Researcher: The target is bacterial 5-hydroxyisourate hydrolase: MISTHILDTTKGVAAKGVAVTLEKQEGASWTKIGSDKTNADGRIVFDCPKVAGVYRLTFMVEDYFKGEEHFFMNTPIIFNIKNTERKYHVPMLLNPYGYSTYRGT

The starting antibody Fv, numbered sequentially along each chain, is: VH: EVQLVQSGAEVKKPGASVKVSCKASGYTHRYVLFHWVRQAPGQGLEWIGGILQVLREAKYRRKFQGRVTMTADTSTSTVYMELSSLRSEDTAVYYCTRTAVLDDDFEDNYWGQGTLVTVSS VL: DVQVTQSPSSLSASVGDRVTITCRSSQSLEEGQILRTISWYLHKPGKAPQLLIYGTKNRASGVPDRFSGSGSGTDFTLTISSLQPEDFATYYCLQEGLWSWTFGQGTKVEIK

A model of the two together, with the target as the first chain:
């Protein structure tokens, strides 16, 4: 299970309605696992196979900031899963000119 | 374990500035917000503002806007609060405290020991 | 701006008494609003504030089970089921958001 939680730090609110796509690398290409939008709490939980490998979350932050000055386009985050027996949480702290992401608990 | 150690007591004259430091030790790489809170003699706790180092954001209670600046030095794991144009009513114990920004799994219960700032003529 | 009002401002009690402190927020806290919560702190002179309750009802690590929190909407309560000698202190509720912390004015609990 892979999850995310997005916080709009400038507004001090959960980032609702951000589209996020989860993909798994297979050879030289990416296979889509799921796509969803963050809920009112800024959260998505992806139901994904218990398969080790390289995954990519793409955060569609451009559309979230549409109509506001911002710097980043959509932001892909690539990570490796070796232990398939744990949950993975990949949150994002987001403002118009910066973001930070990390492996949560 | 995280520990927050603040700089020592200060005595200042009205109109001066003070800069209080708060050095974090232990696990300091968490994505956290530092807050500053004060208590004047005979008064309750009062929030001053906070700083989010990873995104270089700081916000202040409106009462302090224009007189307070909060900064961070990631190389020394230290956050600072500078309060200018000091008045006698700024005499207080100043605390730094830390919270997790995304509260998925953990409470945050780390406070500095407090720094007494005395403003007198 | 959020206003937070505690009641009472002070009280006298004996060891073993049940103590209830209330906190009222000027804005309703809706279910599922994870960025605006109520916390309770204990504060003794010469010491840093100590977290007792976070998220309205969750007891912080190491806090005895005689402390409990409850409430919803605008009204919140800290209860001490059987007051102990170490519990004589000032108690604060806090309505916290990411960039907005509002403390109640405090409740001083004194020995009778």
């Amino acid at each position: 299970m892979i999850s995310t939680h997005i916080l709009d730090t400038t507004k001090g609110v959960a980032a609702k309605g951000v589209a996020v796509t989860l993909e798994k690398q297979e050879g030289a290409s990416w296979t889509k696992i799921g796509s969803d939008k963050t809920n009112a709490d800024g959260r998505i939980v992806f139901d994904c196979p218990k398969v080790a490998g390289v995954y990519r979350l793409t955060f569609m932050v451009e559309d979230y900031f549409k109509g506001e000055e911002h710097f980043f386009m959509n932001t892909p985050i690539i990570f490796n899963i070796k232990n398939t027996e744990r949950k993975y949480h990949v949150p994002m702290l987001l403002n118009p000119y910066g973001y930070s992401t990390y492996r949560g608990t | 374990e995280v520990q927050l150690v603040q700089s020592g007591a200060e005595v200042k004259k009205p109109g001066a500035s003070v800069k209080v430091s708060c050095k974090a030790s232990g696990y300091t790489h968490r994505y956290v917000l530092f807050h500053w809170v004060r208590q004047a003699p005979g008064q309750g706790l009062e929030w001053i503002g906070g700083i989010l180092q990873v995104l270089r954001e700081a916000k202040y209670r409106r009462k302090f806007q224009g007189r307070v600046t909060m900064t961070a030095d990631t190389s020394t794991s230290t956050v600072y609060m500078e309060l200018s144009s000091l008045r006698s009513e700024d005499t207080a114990v100043y605390y730094c405290t830390r919270t997790a920004v995304l509260d998925d799994d953990f409470e945050d219960n780390y406070w500095g020991q407090g720094t007494l700032v005395t403003v007198s003529s | 701006d959020v206003q937070v009002t505690q009641s009472p401002s002070s009280l006298s009690a004996s060891v073993g008494d049940r103590v209830t402190i209330t906190c009222r927020s000027s804005q309703s806290l809706e279910e599922g609003q994870i960025l605006r919560t109520i916390s309770w702190y204990l504060h003794k002179p010469g010491k840093a504030p100590q977290l007792l309750i976070y998220g309205t009802k969750n007891r912080a690590s190491g806090v005895p089970d005689r402390f409990s929190g409850s409430g919803s909407g605008t009204d919140f309560t800290l209860t001490i089921s059987s007051l102990q000698p170490e519990d004589f202190a000032t108690y604060y509720c806090l309505q916290e958001g990411l960039w907005s912390w509002t403390f109640g004015q405090g409740t001083k609990v004194e020995i009778k």

All structures and binding outcomes here are computed predictions, not laboratory measurements.

What is the expected affinity change for heavy-chain L52H+E57L with light-chain I34Y+L35F? Heavy-chain Leu52 rests on target Thr9, and Glu57 hydrogen-bonds to target Thr9, Thr10 and Asn95. Light-chain Ile34 meets target Asp41, and Leu35 lies against target Leu7 and Val13.

Modeller: A large decrease, with no reliable pose to inspect. Leucine cannot make the glutamate's side-chain hydrogen bonds, which may contribute, but no substitution is isolated. The starting design remains the parent.

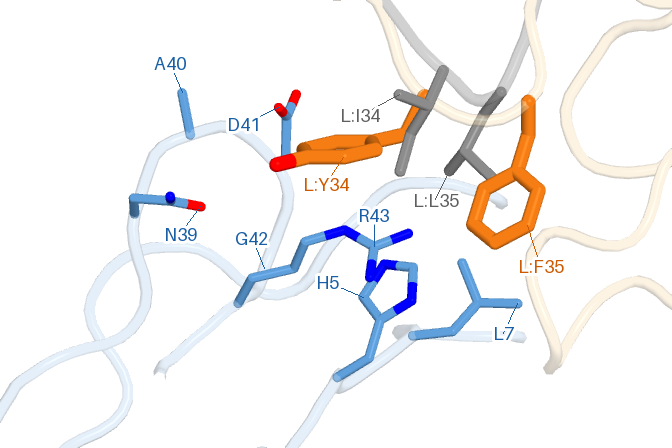
Light-chain I34Y+L35F laid onto the parent's pose near target Leu7, Asp41 and Arg43, with old side chains gray, new ones orange and target residues blue. Dashes in these pictures mark polar contacts in a single prediction; some don't hold up in repeat predictions, and the text doesn't count them.

Researcher: Will heavy-chain Y31M+E57Q+L102F+D104E let the binder engage the target more strongly? Tyr31 touches target Leu93 and Tyr102, and Glu57 has the bonds just described. Leu102 sits among target His5, Leu7, Pro91, Leu93 and Tyr102, while Asp104 bonds to target Arg43 and His89.

Modeller: Yes, more strongly in the prediction, and this mutant becomes the parent. Met31 adds target Ser100 and Thr101, Gln57 still bonds to target Thr9 and Asn95, and Phe102 adds target Met92. Glu104 keeps the salt bridge to target Arg43 and the bond to His89, and also reaches His5. Fuller nonpolar packing and a longer acid may both help, though the credit cannot be divided.

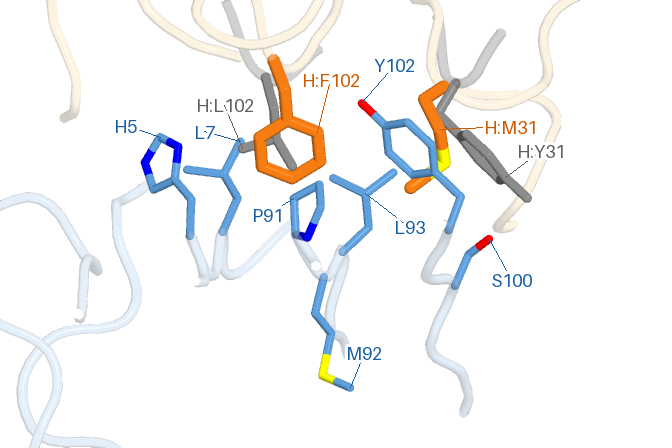
Heavy-chain L102F+Y31M with target His5, Met92, Leu93, Ser100 and Tyr102.

Researcher: Heavy-chain Glu104 now links target His5, Arg43 and His89. Rate E104L as positive, negative or null for affinity.

Modeller: Negative, most likely, and by a wide predicted margin. Leucine finds no lasting partner, and neighbouring heavy-chain Asp105 loses packing against target His89, Tyr102 and Gly104. This polar patch appears to need a carboxylate that can pair with arginine and accept hydrogen bonds from histidine.

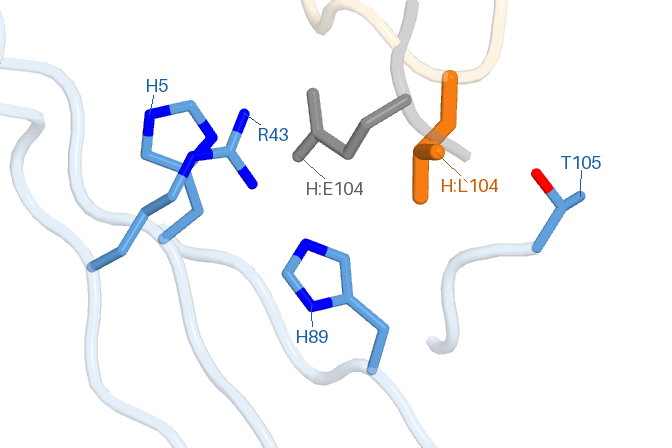
Heavy-chain E104L with target His5, Arg43, His89 and Thr105.

Researcher: Does heavy-chain F102Y show enhanced affinity over the parent? The phenylalanine nestles among target His5, Leu7, Pro91, Met92, Leu93 and Tyr102.

Modeller: No, predicted affinity is diminished. The tyrosine hydrogen-bonds to the target backbone at His5, Met92 and Leu93, but heavy-chain Glu104 loses packing against target His5 and Arg43. The new bonds may not repay the cost of burying a hydroxyl and disturbing the loop.

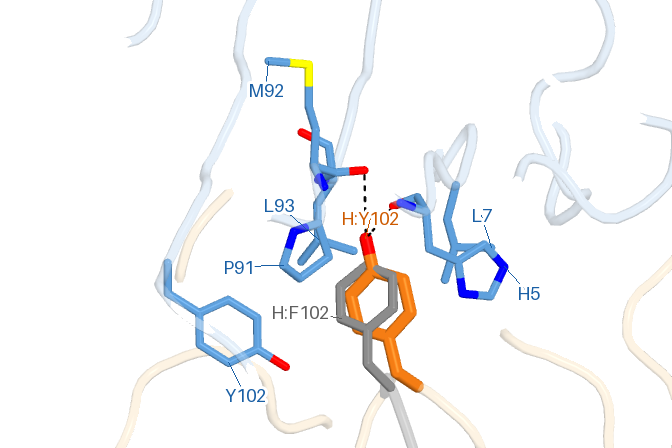
Heavy-chain F102Y with target His5, Leu7, Met92 and Leu93.

Researcher: Does heavy-chain R30Q+V54E with light-chain Q33P+I34L weaken or strengthen the grip? Heavy-chain Val54 rests on target Ser100, which Arg30 only grazes. Light-chain Gln33 brushes target Gly12 and Val13, and Ile34 leans on that valine.

Modeller: It is predicted to weaken it greatly. No dependable binding mode emerges, so contacts cannot explain the loss. A charge replacing a packed valine, or a proline constraining the light-chain loop, could be involved.

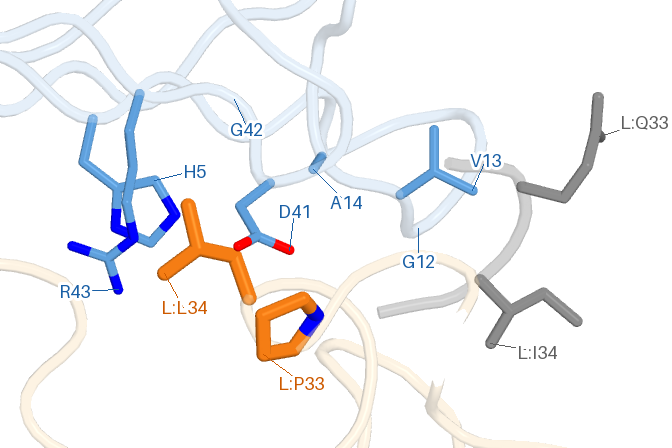
Light-chain I34L+Q33P laid onto the parent's pose near target Gly12, Val13 and Ala14.

Researcher: In the model, does heavy-chain L55R+E104D+F106L with light-chain I34W tighten or loosen the complex? Heavy-chain Leu55 contacts target Thr9, Leu93, Gly98 and Tyr99, Glu104 holds its polar patch, and Phe106 skims target Tyr102 and Thr105. Light-chain Ile34 touches target Val13.

Modeller: It loosens the modelled complex sharply, leaving the binder's placement uncertain. A long, charged arginine may fit poorly where leucine sat, but the other substitutions could also be responsible.

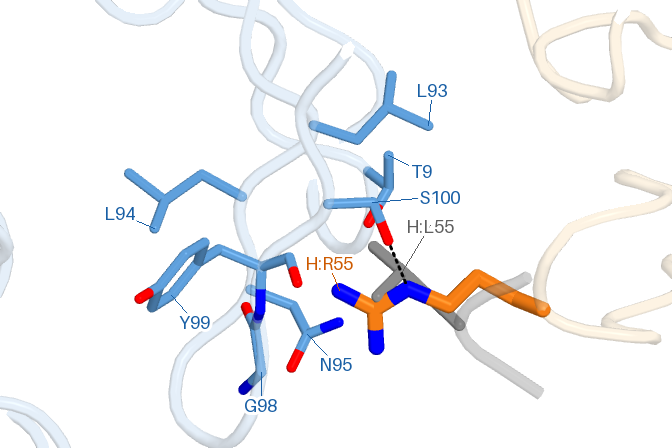
Heavy-chain L55R with target Thr9, Leu93, Gly98 and Tyr99.

Researcher: What affinity change is expected for heavy-chain V101I+F102Y with light-chain I34L+L98Q? Heavy-chain Val101 grazes target Leu7 and Leu93, beside the pocket that holds Phe102. Light-chain Ile34 meets target Val13, and Leu98 meets target Thr9 and Gly12.

Modeller: A large decrease, without a trustworthy pose. F102Y alone is less damaging, which suggests that the accompanying substitutions add to the loss.

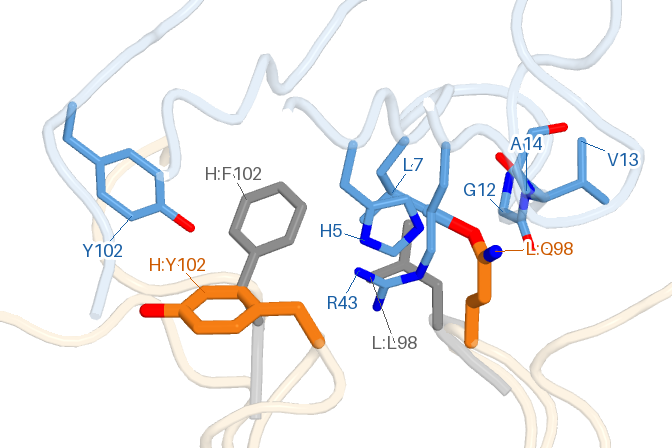
Heavy-chain F102Y and light-chain L98Q with target His5, Leu7, Gly12 and Val13.

Researcher: Will heavy-chain M31S+Q57T+F102Q with light-chain Q33W engage the target more strongly? Heavy-chain Met31 covers target Leu93 and Ser100 through Tyr102, Gln57 bonds to target Thr9 and Asn95, and Phe102 fills its pocket. Light-chain Gln33 brushes target Gly12 and Val13.

Modeller: No, far less strongly by prediction, and no convincing arrangement appears. Serine and glutamine give up much nonpolar surface around target Leu93, which is one plausible cause.

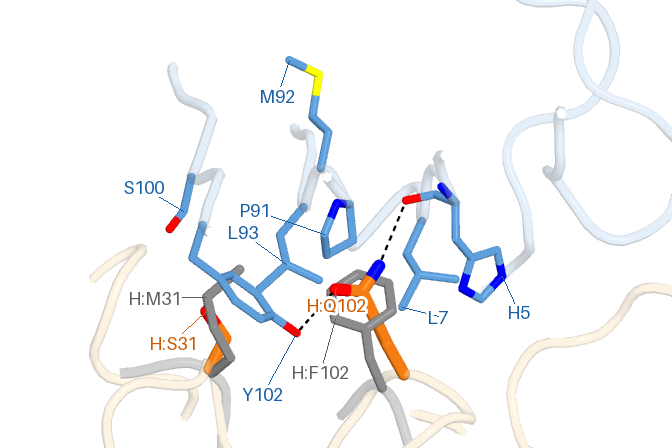
Heavy-chain F102Q+M31S with target Leu7, Pro91, Leu93 and Tyr102.

Researcher: Rate heavy-chain M31P as positive, negative or null for affinity. The methionine touches target Leu93, Ser100, Thr101 and Tyr102.

Modeller: Positive, most likely, according to the prediction, so this becomes the parent. Proline keeps only target Leu93 and Tyr102. Heavy-chain His29 leaves that tyrosine, while heavy-chain Arg30 settles against it and hydrogen-bonds to target Thr105. Proline's restricted backbone may shape the loop in a way that outweighs its smaller footprint.

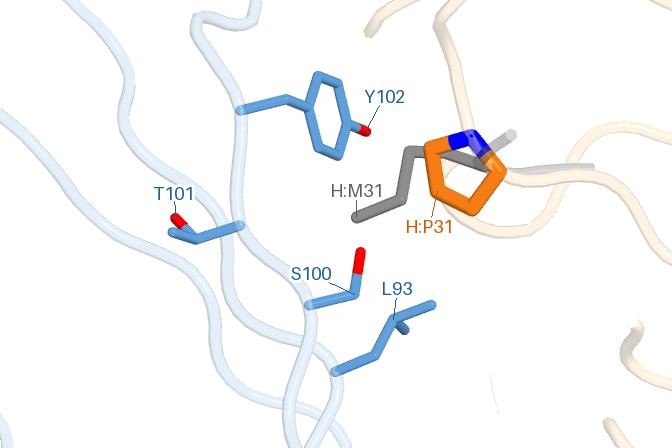
Heavy-chain M31P with target Leu93, Ser100, Thr101 and Tyr102.

Researcher: Does heavy-chain F102R show enhanced affinity over this parent? The ring still contacts target His5, Leu7, Pro91 through Leu93, and Tyr102.

Modeller: No, computed affinity is diminished. Arginine only skims target His5 and Leu7, and hydrogen bonds from heavy-chain Arg30, Glu104 and Asp105 disappear. A flexible, charged side chain seems a poor replacement in this largely nonpolar pocket.

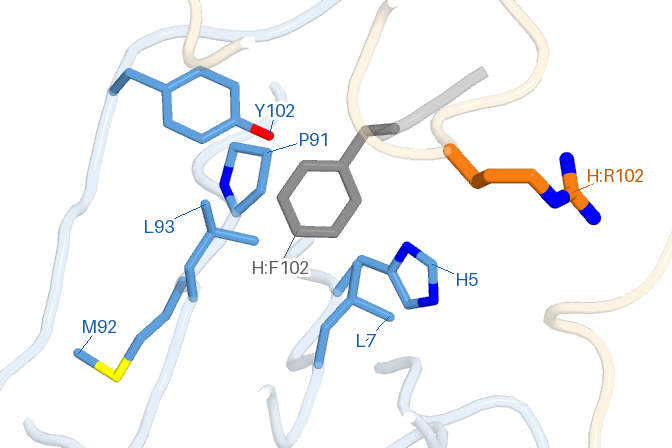
Heavy-chain F102R with target His5, Leu7, Pro91 and Leu93.

Researcher: Does heavy-chain R30Q+V54Q+L55V with light-chain L35F weaken or strengthen the grip? Heavy-chain Arg30 holds target Tyr102 and Thr105, Val54 meets target Ser100, and Leu55 spans target Thr9, Leu93, Gly98 and Tyr99. Light-chain Leu35 now rests on target Ala14.

Modeller: It weakens the predicted grip. Heavy-chain Gln30 lacks the bond to target Thr105, Gln54 makes only glancing contact, and Val55 falls short of target Gly98 and Tyr99. Light-chain Phe35 reaches target Leu7, Gly12 and Val13, apparently without making up for those losses.

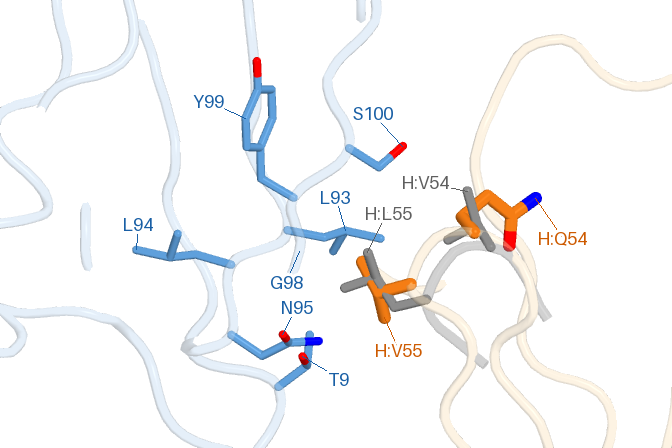
Heavy-chain L55V+V54Q with target Thr9, Leu93, Tyr99 and Ser100.

Researcher: In the model, does heavy-chain L55H+Q57N+F102W with light-chain L98S tighten or loosen the complex? Heavy-chain Leu55 and Gln57 and light-chain Leu98 all touch target Thr9, while heavy-chain Phe102 occupies its pocket.

Modeller: It loosens the modelled complex greatly, and the pose shifts. Heavy-chain His55 bonds to target Thr9, Asn95 and Ser100, and light-chain Ser98 to the backbone of target Gly12. However, heavy-chain Asn57 loses glutamine's bonds, and Trp102 retains only target His5 and Leu7. Asparagine may be too short and tryptophan too bulky.

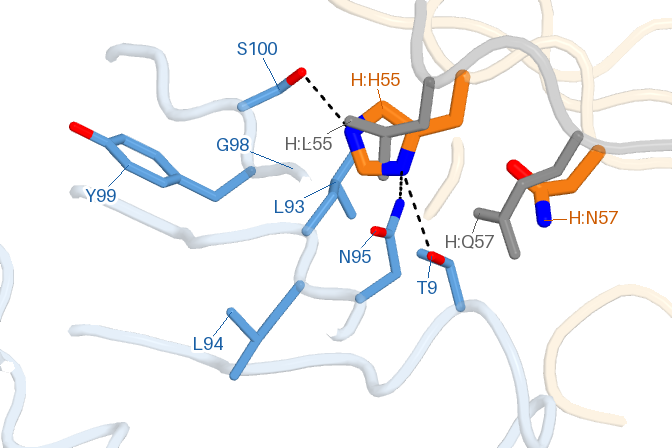
Heavy-chain L55H+Q57N with target Thr9, Leu93, Asn95 and Ser100.

Researcher: What is the expected affinity change for light-chain L35Y, where leucine touches target Ala14?

Modeller: None to speak of, so the parent stays. Tyrosine lies against target His5 and Leu7 instead, probably trading one modest contact surface for another of similar worth.

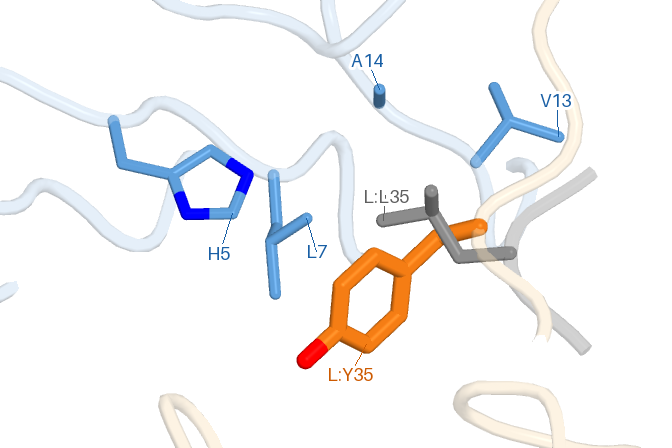
Light-chain L35Y with target His5, Leu7, Val13 and Ala14.

Researcher: Will heavy-chain R30K+L52N+V54A with light-chain L35N engage the target more strongly? Heavy-chain Arg30 contacts target Tyr102 and Thr105, Leu52 target Thr9 and Leu93, and Val54 target Ser100. Light-chain Leu35 meets target Ala14.

Modeller: No, much less strongly in the model. Heavy-chain Lys30 preserves arginine's contacts, but the alanine and both asparagines hardly reach the target. Heavy-chain Gln57 also loses its bond to the backbone of target Thr9. The combined loss of nonpolar packing is the likely reason.

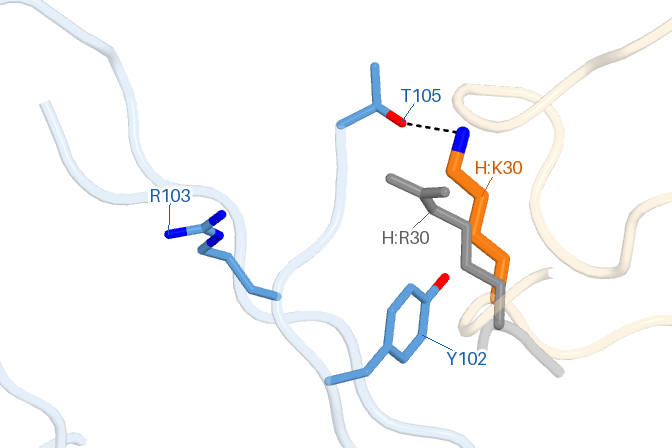
Heavy-chain R30K with target Tyr102, Arg103 and Thr105.

Researcher: Rate heavy-chain L55Q+V101L+F102I with light-chain W99Y as positive, negative or null. Heavy-chain Leu55, Val101 and Phe102 surround target Leu93, and light-chain Trp99 bonds to the backbone of target Thr9.

Modeller: Negative, most likely, with a large predicted loss. Heavy-chain Leu101 and light-chain Tyr99 retain the old contacts, and heavy-chain Gln55 exchanges packing for hydrogen bonds to target Thr9, Leu93 and Asn95. Heavy-chain Ile102 has no stable contact. Vacating the pocket may matter, although this mutant does not isolate it.

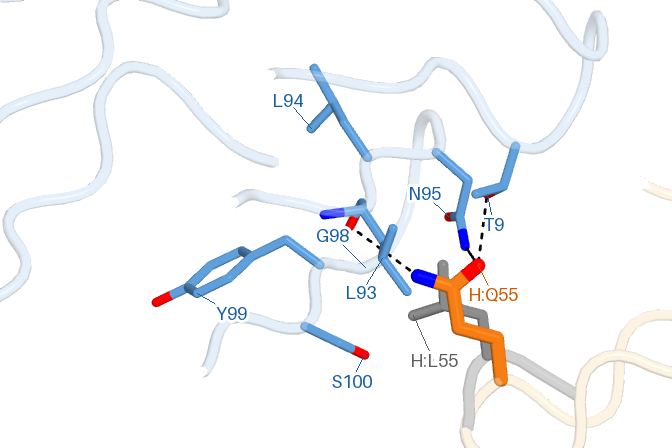
Heavy-chain L55Q with target Thr9, Leu93 and Asn95.

Researcher: Does heavy-chain L55F+E104D with light-chain Q33S+I38L show enhanced affinity over the parent? Heavy-chain Leu55 spans target Thr9, Leu93, Gly98 and Tyr99, and Glu104 bonds to target His5, Arg43 and His89. Light-chain Gln33 touches target Lys16, while Ile38 has no regular target partner.

Modeller: No, predicted affinity is comparable, and the parent is kept. Heavy-chain Phe55 adds target Asn95 and Ser100, and Asp104 preserves the acid's bonds. Neither new light-chain residue holds the target, and heavy-chain Gln57 loses its bond to target Asn95. Gains and losses may cancel.

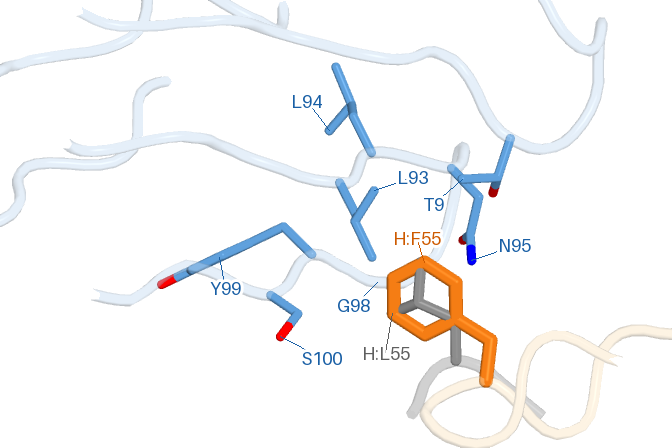
Heavy-chain L55F with target Thr9, Leu93, Asn95 and Ser100.

Researcher: Does heavy-chain P31R+V101T+F102N with light-chain L35Q weaken or strengthen the grip? Heavy-chain Pro31, Val101 and Phe102 all contact target Leu93, and light-chain Leu35 contacts target Ala14.

Modeller: It weakens the predicted grip severely. The binder adopts a different pose, with heavy-chain Arg31 bonding to target Thr31, Thr101 and Asn102 grazing target Lys32, and light-chain Gln35 on target Ser35. Making these side chains polar together probably removes their match to the original surface.

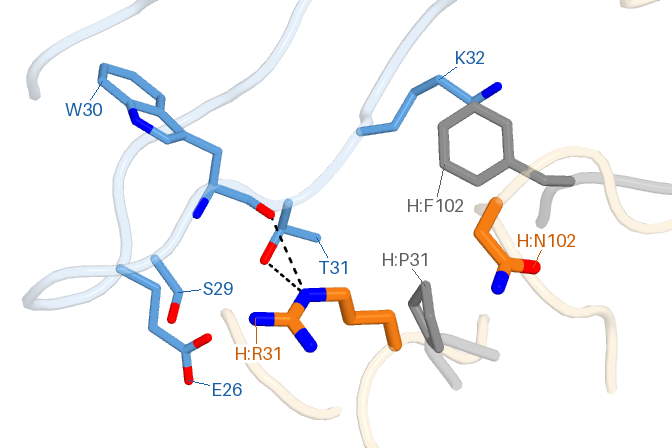
Heavy-chain F102N+P31R, with the parent laid onto the mutant's pose, near target Trp30, Thr31 and Lys32.

Researcher: In the model, does heavy-chain L52W tighten or loosen the complex? The leucine sits against target Thr9 and Leu93.

Modeller: It loosens the modelled complex greatly, and no credible pose remains. Tryptophan is also hydrophobic, so its size or shape is the likelier problem.

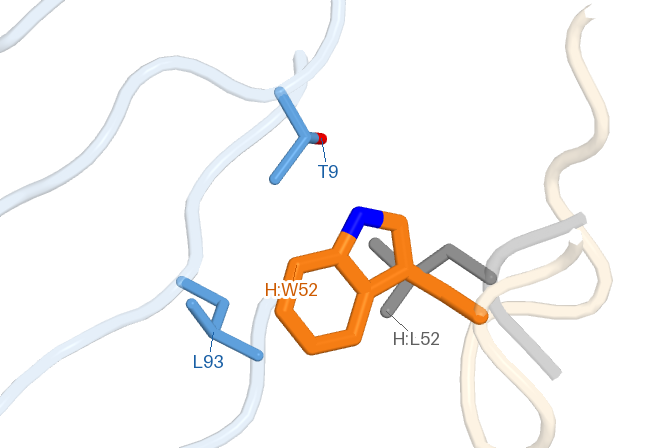
Heavy-chain L52W with target Thr9 and Leu93.

Researcher: Which design comes out best overall?

Modeller: The one carrying heavy-chain Y31P+E57Q+L102F+D104E relative to the start, with the light chain unchanged. It is predicted to bind far better than the starting design, with moderate confidence in its interface.

Its sequence is: VH: EVQLVQSGAEVKKPGASVKVSCKASGYTHRPVLFHWVRQAPGQGLEWIGGILQVLRQAKYRRKFQGRVTMTADTSTSTVYMELSSLRSEDTAVYYCTRTAVFDEDFEDNYWGQGTLVTVSS VL: DVQVTQSPSSLSASVGDRVTITCRSSQSLEEGQILRTISWYLHKPGKAPQLLIYGTKNRASGVPDRFSGSGSGTDFTLTISSLQPEDFATYYCLQEGLWSWTFGQGTKVEIK

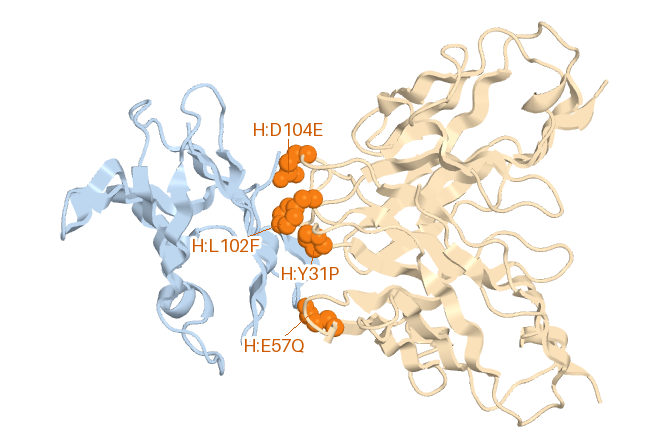
The whole final complex, with the target pale blue, the binder pale orange and side chains that differ from the start as orange spheres.

Researcher: What does this target want from a binder?

Modeller: The predictions favor well-fitted nonpolar side chains around target Leu93, flanked by polar bonds. Single substitutions give the clearest guidance, all on the heavy chain. They support phenylalanine at 102 for the pocket by target Leu7 and Pro91, an acid at 104 for target His5, Arg43 and His89, proline over methionine at 31, and leucine over tryptophan at 52.

Combined substitutions suggest, less firmly, keeping heavy-chain Val54, leucine or phenylalanine at heavy-chain 55, and heavy-chain Gln57 to reach target Thr9 and Asn95. Light-chain 35 accepts leucine or tyrosine.

On the heavy chain, the predictions disfavor a hydroxyl or positive charge at 102, losing the acid at 104, and much more bulk at 52. They also disfavor making several packing residues polar at once, even when new hydrogen bonds appear.